# Designing an antibody against flagellar protein FlgN

The target is flagellar protein FlgN from Rhodospirillaceae: MEQRKIAEAFVESMSQLMEILQMETDILNTQIYEGIDTLQARKVQLTKCYLEAQNKMQASPDVITCLNDIERADLRVLYKKFRNTLSENMLTLRGSYDATDRVVNLVIEAVKKQRGVTKKNIEAFAARPQGYAAYSAPESANAALNTQT

The starting antibody Fv, numbered sequentially along each chain, is: VH: EVQLQESGPSLVKPSQTLSLTCSVTGDSVTRRVWSWIRKFPGNKLEYMGYITPNGNTYYHPSLKSRISITRDTSKNQHYLQLSSVTTEDTATYYCANYNPDYWGEGTLVTVSA VL: DIVLTQSPATLSVTPGDSVSLSCRASQSIGFALHWYQQKSHESPRLLIKYANTLESGIPSRFSGSGSGTDFTLSINSVETEDFGMYFCQQNYKGKVTFGGGTKLEIK

Structure prediction before any mutation:
Amino acid sequence: MEQRKIAEAFVESMSQLMEILQMETDILNTQIYEGIDTLQARKVQLTKCYLEAQNKMQASPDVITCLNDIERADLRVLYKKFRNTLSENMLTLRGSYDATDRVVNLVIEAVKKQRGVTKKNIEAFAARPQGYAAYSAPESANAALNTQT
Amino acid sequence: EVQLQESGPSLVKPSQTLSLTCSVTGDSVTRRVWSWIRKFPGNKLEYMGYITPNGNTYYHPSLKSRISITRDTSKNQHYLQLSSVTTEDTATYYCANYNPDYWGEGTLVTVSA
Amino acid sequence: DIVLTQSPATLSVTPGDSVSLSCRASQSIGFALHWYQQKSHESPRLLIKYANTLESGIPSRFSGSGSGTDFTLSINSVETEDFGMYFCQQNYKGKVTFGGGTKLEIK
Repeated sequence: MEQRKIAEAFVESMSQLMEILQMETDILNTQIYEGIDTLQARKVQLTKCYLEAQNKMQASPDVITCLNDIERADLRVLYKKFRNTLSENMLTLRGSYDATDRVVNLVIEAVKKQRGVTKKNIEAFAARPQGYAAYSAPESANAALNTQT
Repeated sequence: EVQLQESGPSLVKPSQTLSLTCSVTGDSVTRRVWSWIRKFPGNKLEYMGYITPNGNTYYHPSLKSRISITRDTSKNQHYLQLSSVTTEDTATYYCANYNPDYWGEGTLVTVSA
Repeated sequence: DIVLTQSPATLSVTPGDSVSLSCRASQSIGFALHWYQQKSHESPRLLIKYANTLESGIPSRFSGSGSGTDFTLSINSVETEDFGMYFCQQNYKGKVTFGGGTKLEIK
């Protein structure tokens, strides 16, 4: 009941975030940037929802054991598609920025729309090349989701 | 304030090439994606294609062998050419932007012998 | 190519009714679905962008929902100025198409 609702919220947030990432990737590939501000604003909102759902999954390690075998298999398929979507989106973002300042421009763009940040925070974030590392599934779910069966 | 104006012939004979001009004021023809859209009798819309700021084009697959969209930056215009027209190409032709919220007034083109 | 199928073709209602218009895509287009209203003698007007984002200046009685292949435009309590044609349009991967339209008319 509560565990099932936590899993459902994780699935829903992952699905919605994956749709937005795919659309951002499509805009970057076509180089038709009309609407990108709307999509990036929605991406920020959906990222917050995904991270909240991910945290609830981490806080409730028995959620995965409440799912039946079919539900776990479906979640595994969805998570793999999500990781592929993230990877494709990251590669496309890097290819779309100036090659000499790609990491800095990525950080500046992500932050200036939604948050105030100090120069020190930007430099710390820019020094970490895995900007999407927080999107990984919680440790409690990683073994179940990352295994191929 | 972006304004778009279509110009060209109102009557074209079958097998000829339809040529239309869109004059853009209030923006540069190189700063937006500019499109051509037509409305058939019976209120059906067809998105014919567009030209991007970089000069890349997209054409609807059903028109790809017959359509050309080009531009002239010195005149601030973009153009539609549709070759080998038939009576089925009779429509009101609009120039517009990409997700179109700027529209010309439209020009009726009749294809008739 | 991506075909958008709108249903019903015509919807006759009395002002004050609540209605839903359907747009179905022939393949998944994510949220890349936009809704337009066209009244007689006017150019189309954008109502909803990216499935569910209300355009500035559009009354809140309009709303959009759906993703993937099935999309809905809802009008809560139809007003007399709402009658006209409604089109969905998609721009998935830069390949733009319109739906066939739904006529909303007074009963």

All structures and binding outcomes here are computational predictions, and none has been measured.

## 1. What does leucine do at light 31?

Light F31→L is predicted to be advantageous. In CDR-L1, phenylalanine lies against target E19, I20 and M23, and leucine gives up I20. Heavy N54 loses its hydrogen bond to target Q31, but others form from light S67 to target E19 and from the heavy V33 backbone to target E34. Light Y50 also reaches target I27, so the smaller side chain may let the antibody settle more closely. This mutant becomes the parent sequence.

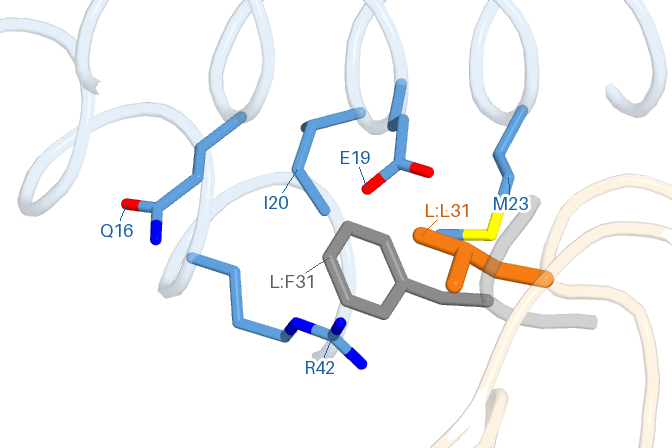
Light F31→L near target E19, I20 and M23, with the old side chain gray, the new one orange and target residues blue. These views use one predicted model apiece and draw its polar contacts as dashes; only those that persist from model to model count as bonds in the text.

## 2. How does tyrosine compare there?

With light L31→Y, computed binding goes down sharply. Tyrosine trades target E19 for I20, and the contacts just gained by light S67, light Y50 and heavy V33 disappear. A bulky ring probably prevents the closer fit, and leucine stays.

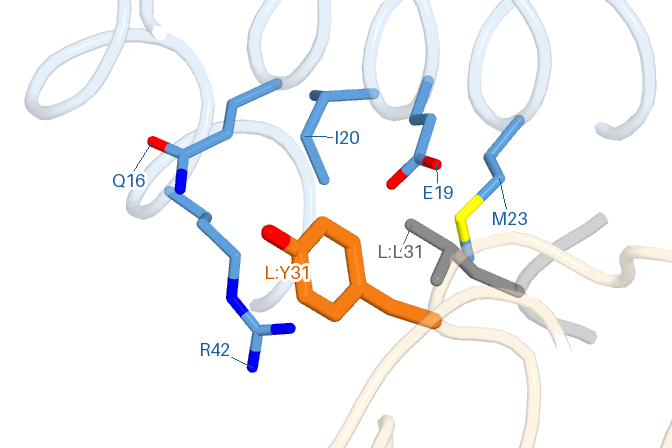
Light L31→Y beside target E19, I20 and M23.

## 3. What about phenylalanine at light 31 with arginine at light 93?

Light L31→F with light K93→R is inferior by the score. Arginine turns a glancing contact with target D26 into a salt bridge, and phenylalanine adds target Q16, I20 and L46, yet light Y50 loses target I27. Given the first mutant, the ring may explain the decline, although arginine is never tested alone. Neither change is kept.

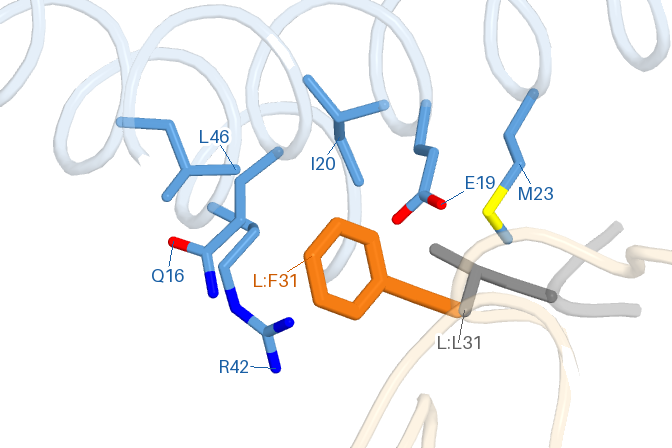
Light L31→F among target Q16, E19, I20, M23 and L46.

## 4. Can asparagine stand in at heavy 98?

Heavy Y98→N is predicted to be severely damaging. This CDR-H3 tyrosine rests on target loop residues I32 and E34, and without it the complex cannot be modelled with confidence. Small, polar asparagine presumably cannot supply the same broad packing surface, so tyrosine remains.

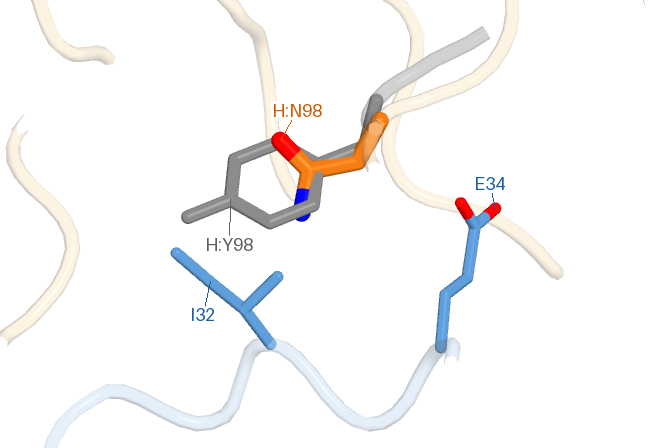
Heavy Y98→N with target I32 and E34.

## 5. Does the length of the acid at heavy 101 matter?

Heavy D101→E leaves computed binding essentially unchanged. Neither CDR-H3 acid touches the target consistently, which may be why the extra methylene matters little. The parent sequence keeps aspartate.

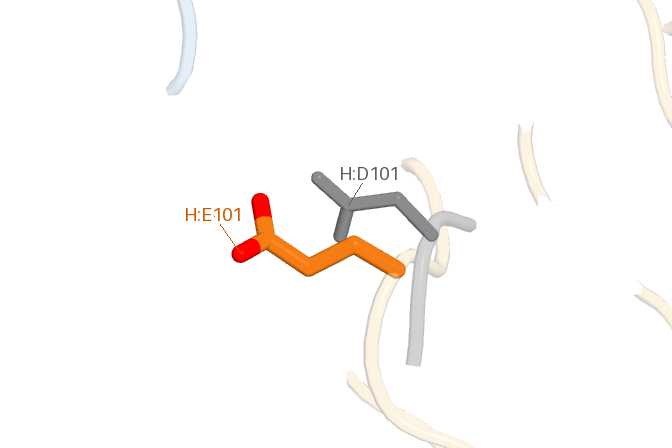
Heavy D101→E, with no target residue close enough to draw.

## 6. What if leucine at heavy 99 joins that glutamate?

Heavy N99→L with heavy D101→E is predicted to be tolerated, without a gain. Leucine loses asparagine's faint contact with target E34 and G35. Glutamate sits near the like charge of target E34, while heavy R32 now leans on that residue. These shifts may be minor or may cancel, and neither change is adopted.

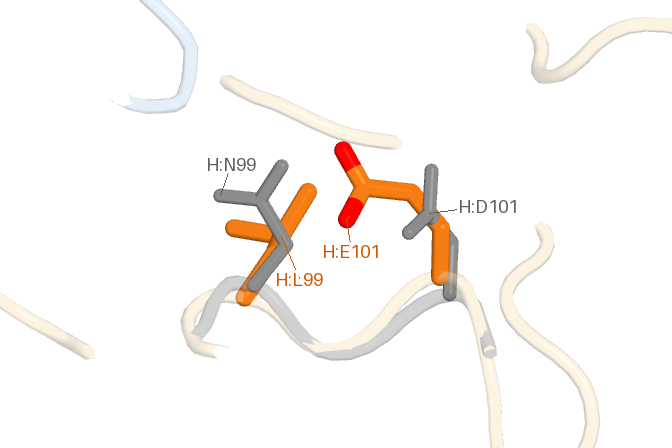
Heavy N99→L and D101→E, with the old binder laid onto the new pose and no target residue close enough to draw.

## 7. How do isoleucine at light 31 and proline at light 53 fare?

For light L31→I with light T53→P, the predicted effect is strongly negative. Isoleucine retains target E19 and M23. Proline, in CDR-L2, touches target T38 and R42 but cannot make threonine's hydrogen bond to R42. Light N52 loses its bond to R42 too, as does the heavy V33 backbone to target E34. Lost polar contacts are a plausible cause, but neither change can be singled out, and both are dropped.

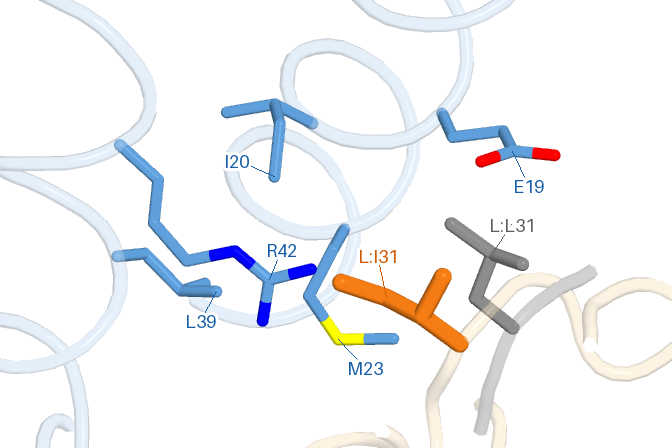
Light L31→I near target E19, I20 and M23.

## 8. What do serine at heavy 31 and leucine at light 30 bring?

The mutant with heavy R31→S and light G30→L is expected to be a stronger binder. Neither arginine nor serine holds a contact with the target. Light G30 has none either, whereas leucine reaches target Q22 and M23. Covering more of the hydrophobic methionine is a likely benefit, though the changes are not tested separately. Both enter the parent sequence.

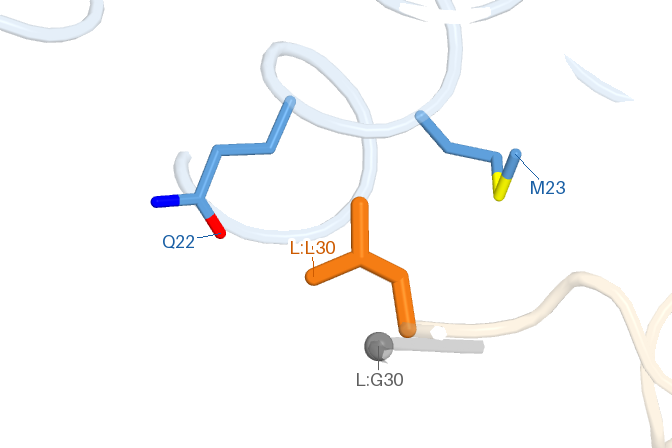
Light G30→L beside target Q22 and M23.

## 9. Is leucine interchangeable with tyrosine at light 92?

Light Y92→L is about level with the parent sequence by the score. Either CDR-L3 side chain lies against target D26, and light L31 picks up target I20. The ring seems dispensable here, but with no gain, tyrosine stays.

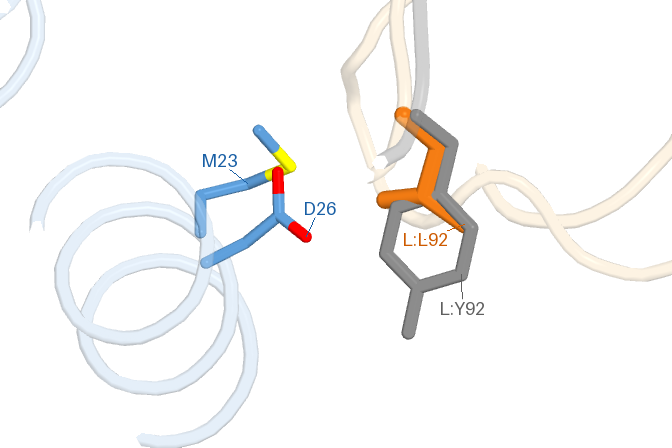
Light Y92→L near target M23 and D26.

## 10. What happens with methionine at light 31 and isoleucine at light 50?

Computed binding goes down with light L31→M and light Y50→I. Methionine adds target Q16 and I20. In CDR-L2, isoleucine keeps target M23, T38 and L39 but loses tyrosine's contacts with I27 and G35 and its hydrogen bond to the E34 backbone. Packing by heavy V33, light A32 and light Y92 also lapses, while light K93 gains some on target D26. Isoleucine may fill the site poorly, but either change could be responsible, and neither is kept.

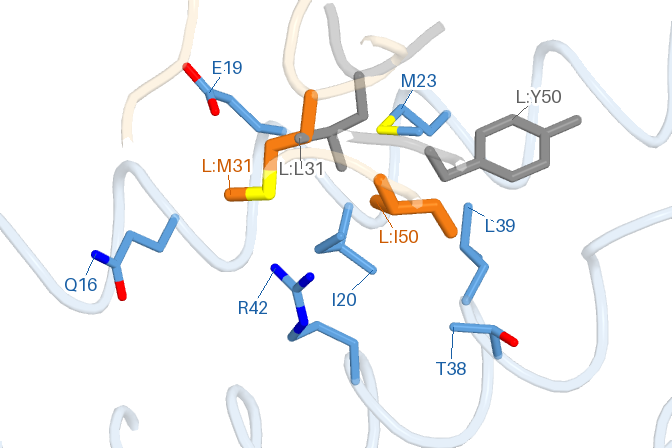
Light Y50→I and L31→M among target E19, M23, T38, L39 and R42.

## 11. How does valine behave at light 52?

Light N52→V has a roughly neutral predicted effect. Asparagine's hydrogen bond to target R42 gives way to valine packing against the same residue. That bond appears replaceable, perhaps because neighbors still hold the arginine. The parent sequence is unchanged.

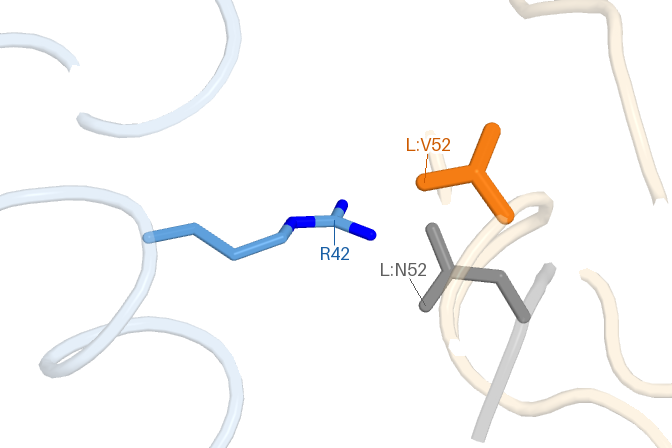
Light N52→V next to target R42.

## 12. What does an aromatic ring do at heavy 101?

Heavy D101→F is far inferior by the score. It removes a like charge near target E34, but phenylalanine finds no lasting contact. Heavy Y98 loses target E34, and light Y92 and K93 lose target D26. Since glutamate is tolerated, an acid here may help shape CDR-H3. Aspartate is retained.

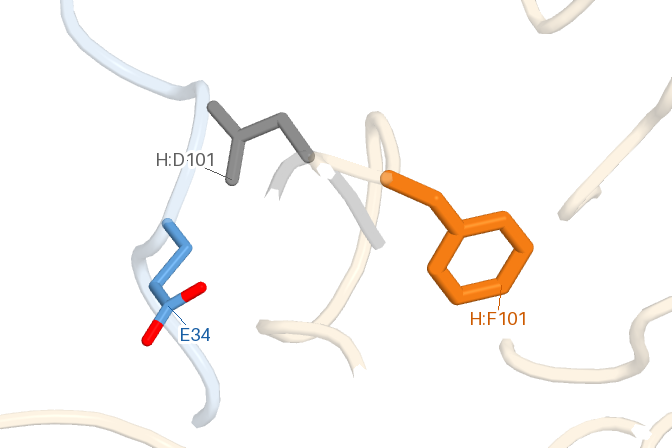
Heavy D101→F near target E34.

## 13. How about glutamine at light 30 with phenylalanine at light 50?

Light L30→Q with light Y50→F is expected to give a much weaker binder. Glutamine keeps target M23 but loses Q22. Phenylalanine preserves tyrosine's packing without the hydrogen bond to the target E34 backbone, and light Y92 and K93 part from target D26. This mutant alone cannot separate the two changes, and it is set aside.

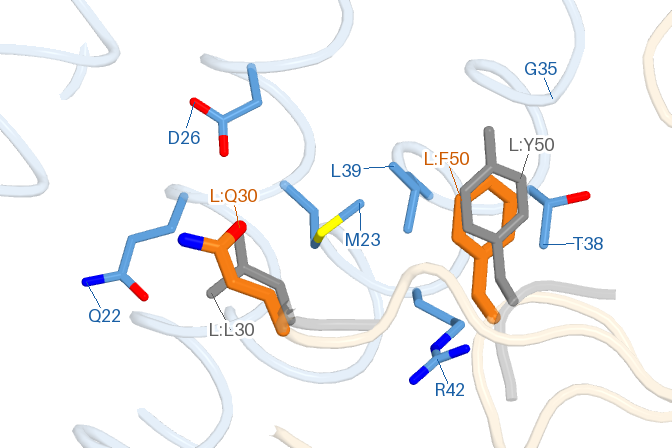
Light Y50→F and L30→Q with target Q22, M23, D26, T38, L39 and R42.

## 14. What does phenylalanine at light 50 do alone?

Light Y50→F is predicted to be tolerated, with no real gain. The ring still covers target M23, I27, G35, T38 and L39, so the hydroxyl's bond to E34 looks optional. Light Y92 and K93 rearrange their contacts with target D26. The previous decline therefore points to glutamine at light 30, alone or in combination. Tyrosine stays.

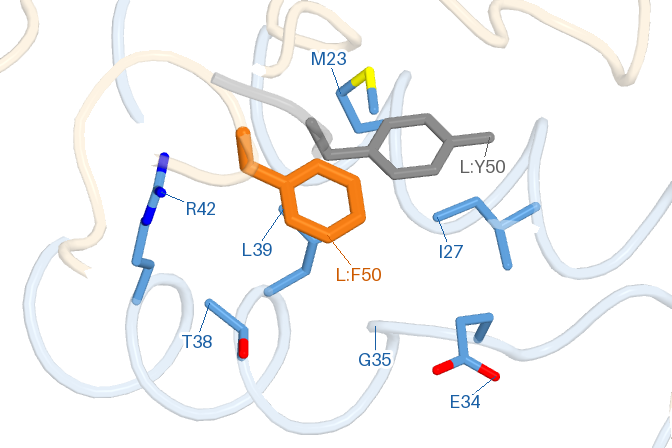
Light Y50→F among target M23, I27, E34, G35, T38 and L39.

## 15. How does tyrosine sit at heavy 33?

The predicted effect of heavy V33→Y is strongly negative. Both CDR-H1 side chains touch target I32, but with tyrosine, heavy Y50 loses I32 and light Y50 loses target I27 and T38. The larger residue probably crowds its neighbors off the target, so valine remains.

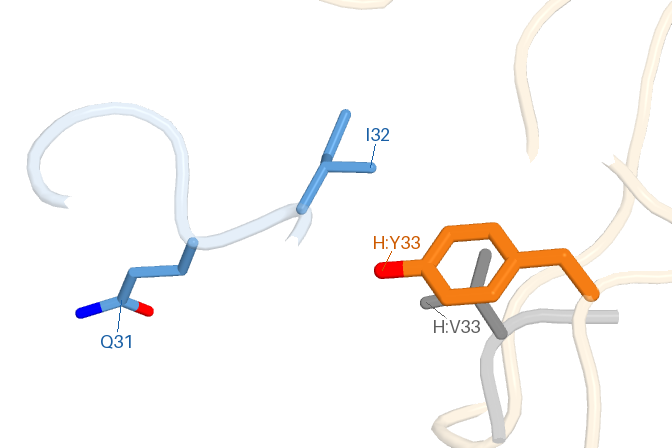
Heavy V33→Y beside target Q31 and I32.

## 16. What does a negative charge do at light 50?

Light Y50→D is predicted to be damaging. Tyrosine's broad footprint shrinks to a brush with target M23 and G35. A short, charged side chain seems ill suited to this largely nonpolar patch, and the change is discarded.

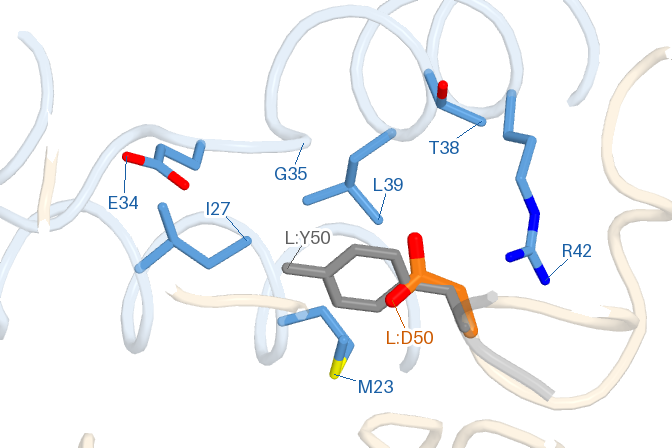
Light Y50→D with target M23, I27, G35, T38 and L39.

## 17. And a positive charge?

With light Y50→R, computed binding falls steeply. Arginine replaces the ring's contacts with a hydrogen bond to target T38, and the antibody shifts. Light N52 and T53 lose their bonds to target R42, possibly because the two arginines repel. The parent sequence stands.

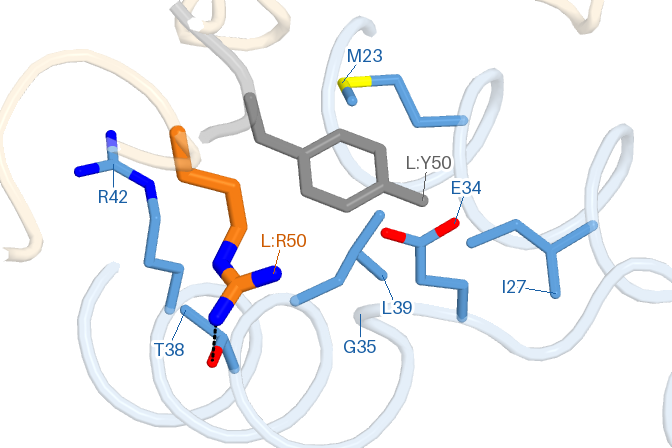
Light Y50→R near target M23, T38, L39 and R42.

## What does FlgN want from a binder?

The best design carries light F31→L, light G30→L and heavy R31→S, and is predicted to bind far better than the start, with a confidently modelled interface: VH: EVQLQESGPSLVKPSQTLSLTCSVTGDSVTSRVWSWIRKFPGNKLEYMGYITPNGNTYYHPSLKSRISITRDTSKNQHYLQLSSVTTEDTATYYCANYNPDYWGEGTLVTVSA VL: DIVLTQSPATLSVTPGDSVSLSCRASQSILLALHWYQQKSHESPRLLIKYANTLESGIPSRFSGSGSGTDFTLSINSVETEDFGMYFCQQNYKGKVTFGGGTKLEIK

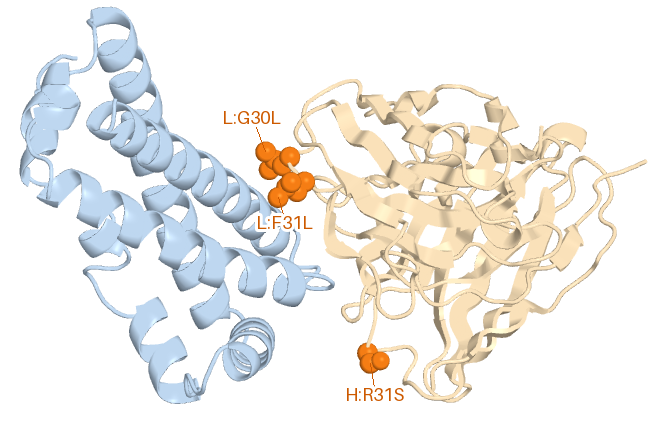
The final complex, with the target pale blue, the binder pale orange and side chains that differ from the start as orange spheres.

On the target's helices, the predictions favor hydrophobic cover around M23: leucines at light 30 and 31, and tyrosine or phenylalanine at light 50, reaching I27, T38 and L39. Light T53 hydrogen-bonds to target R42 and is best left in place, while light 52 accepts valine and light 92 accepts leucine.

Around target I32 and E34, they favor tyrosine at heavy 98, compact valine at heavy 33 and an acid at heavy 101, despite the nearby like charge.

They argue against aromatic rings at light 31, heavy 33 and heavy 101, either charge at light 50, asparagine at heavy 98 and probably glutamine at light 30. Extra contacts at one position are no guarantee of better computed binding when neighbors lose theirs.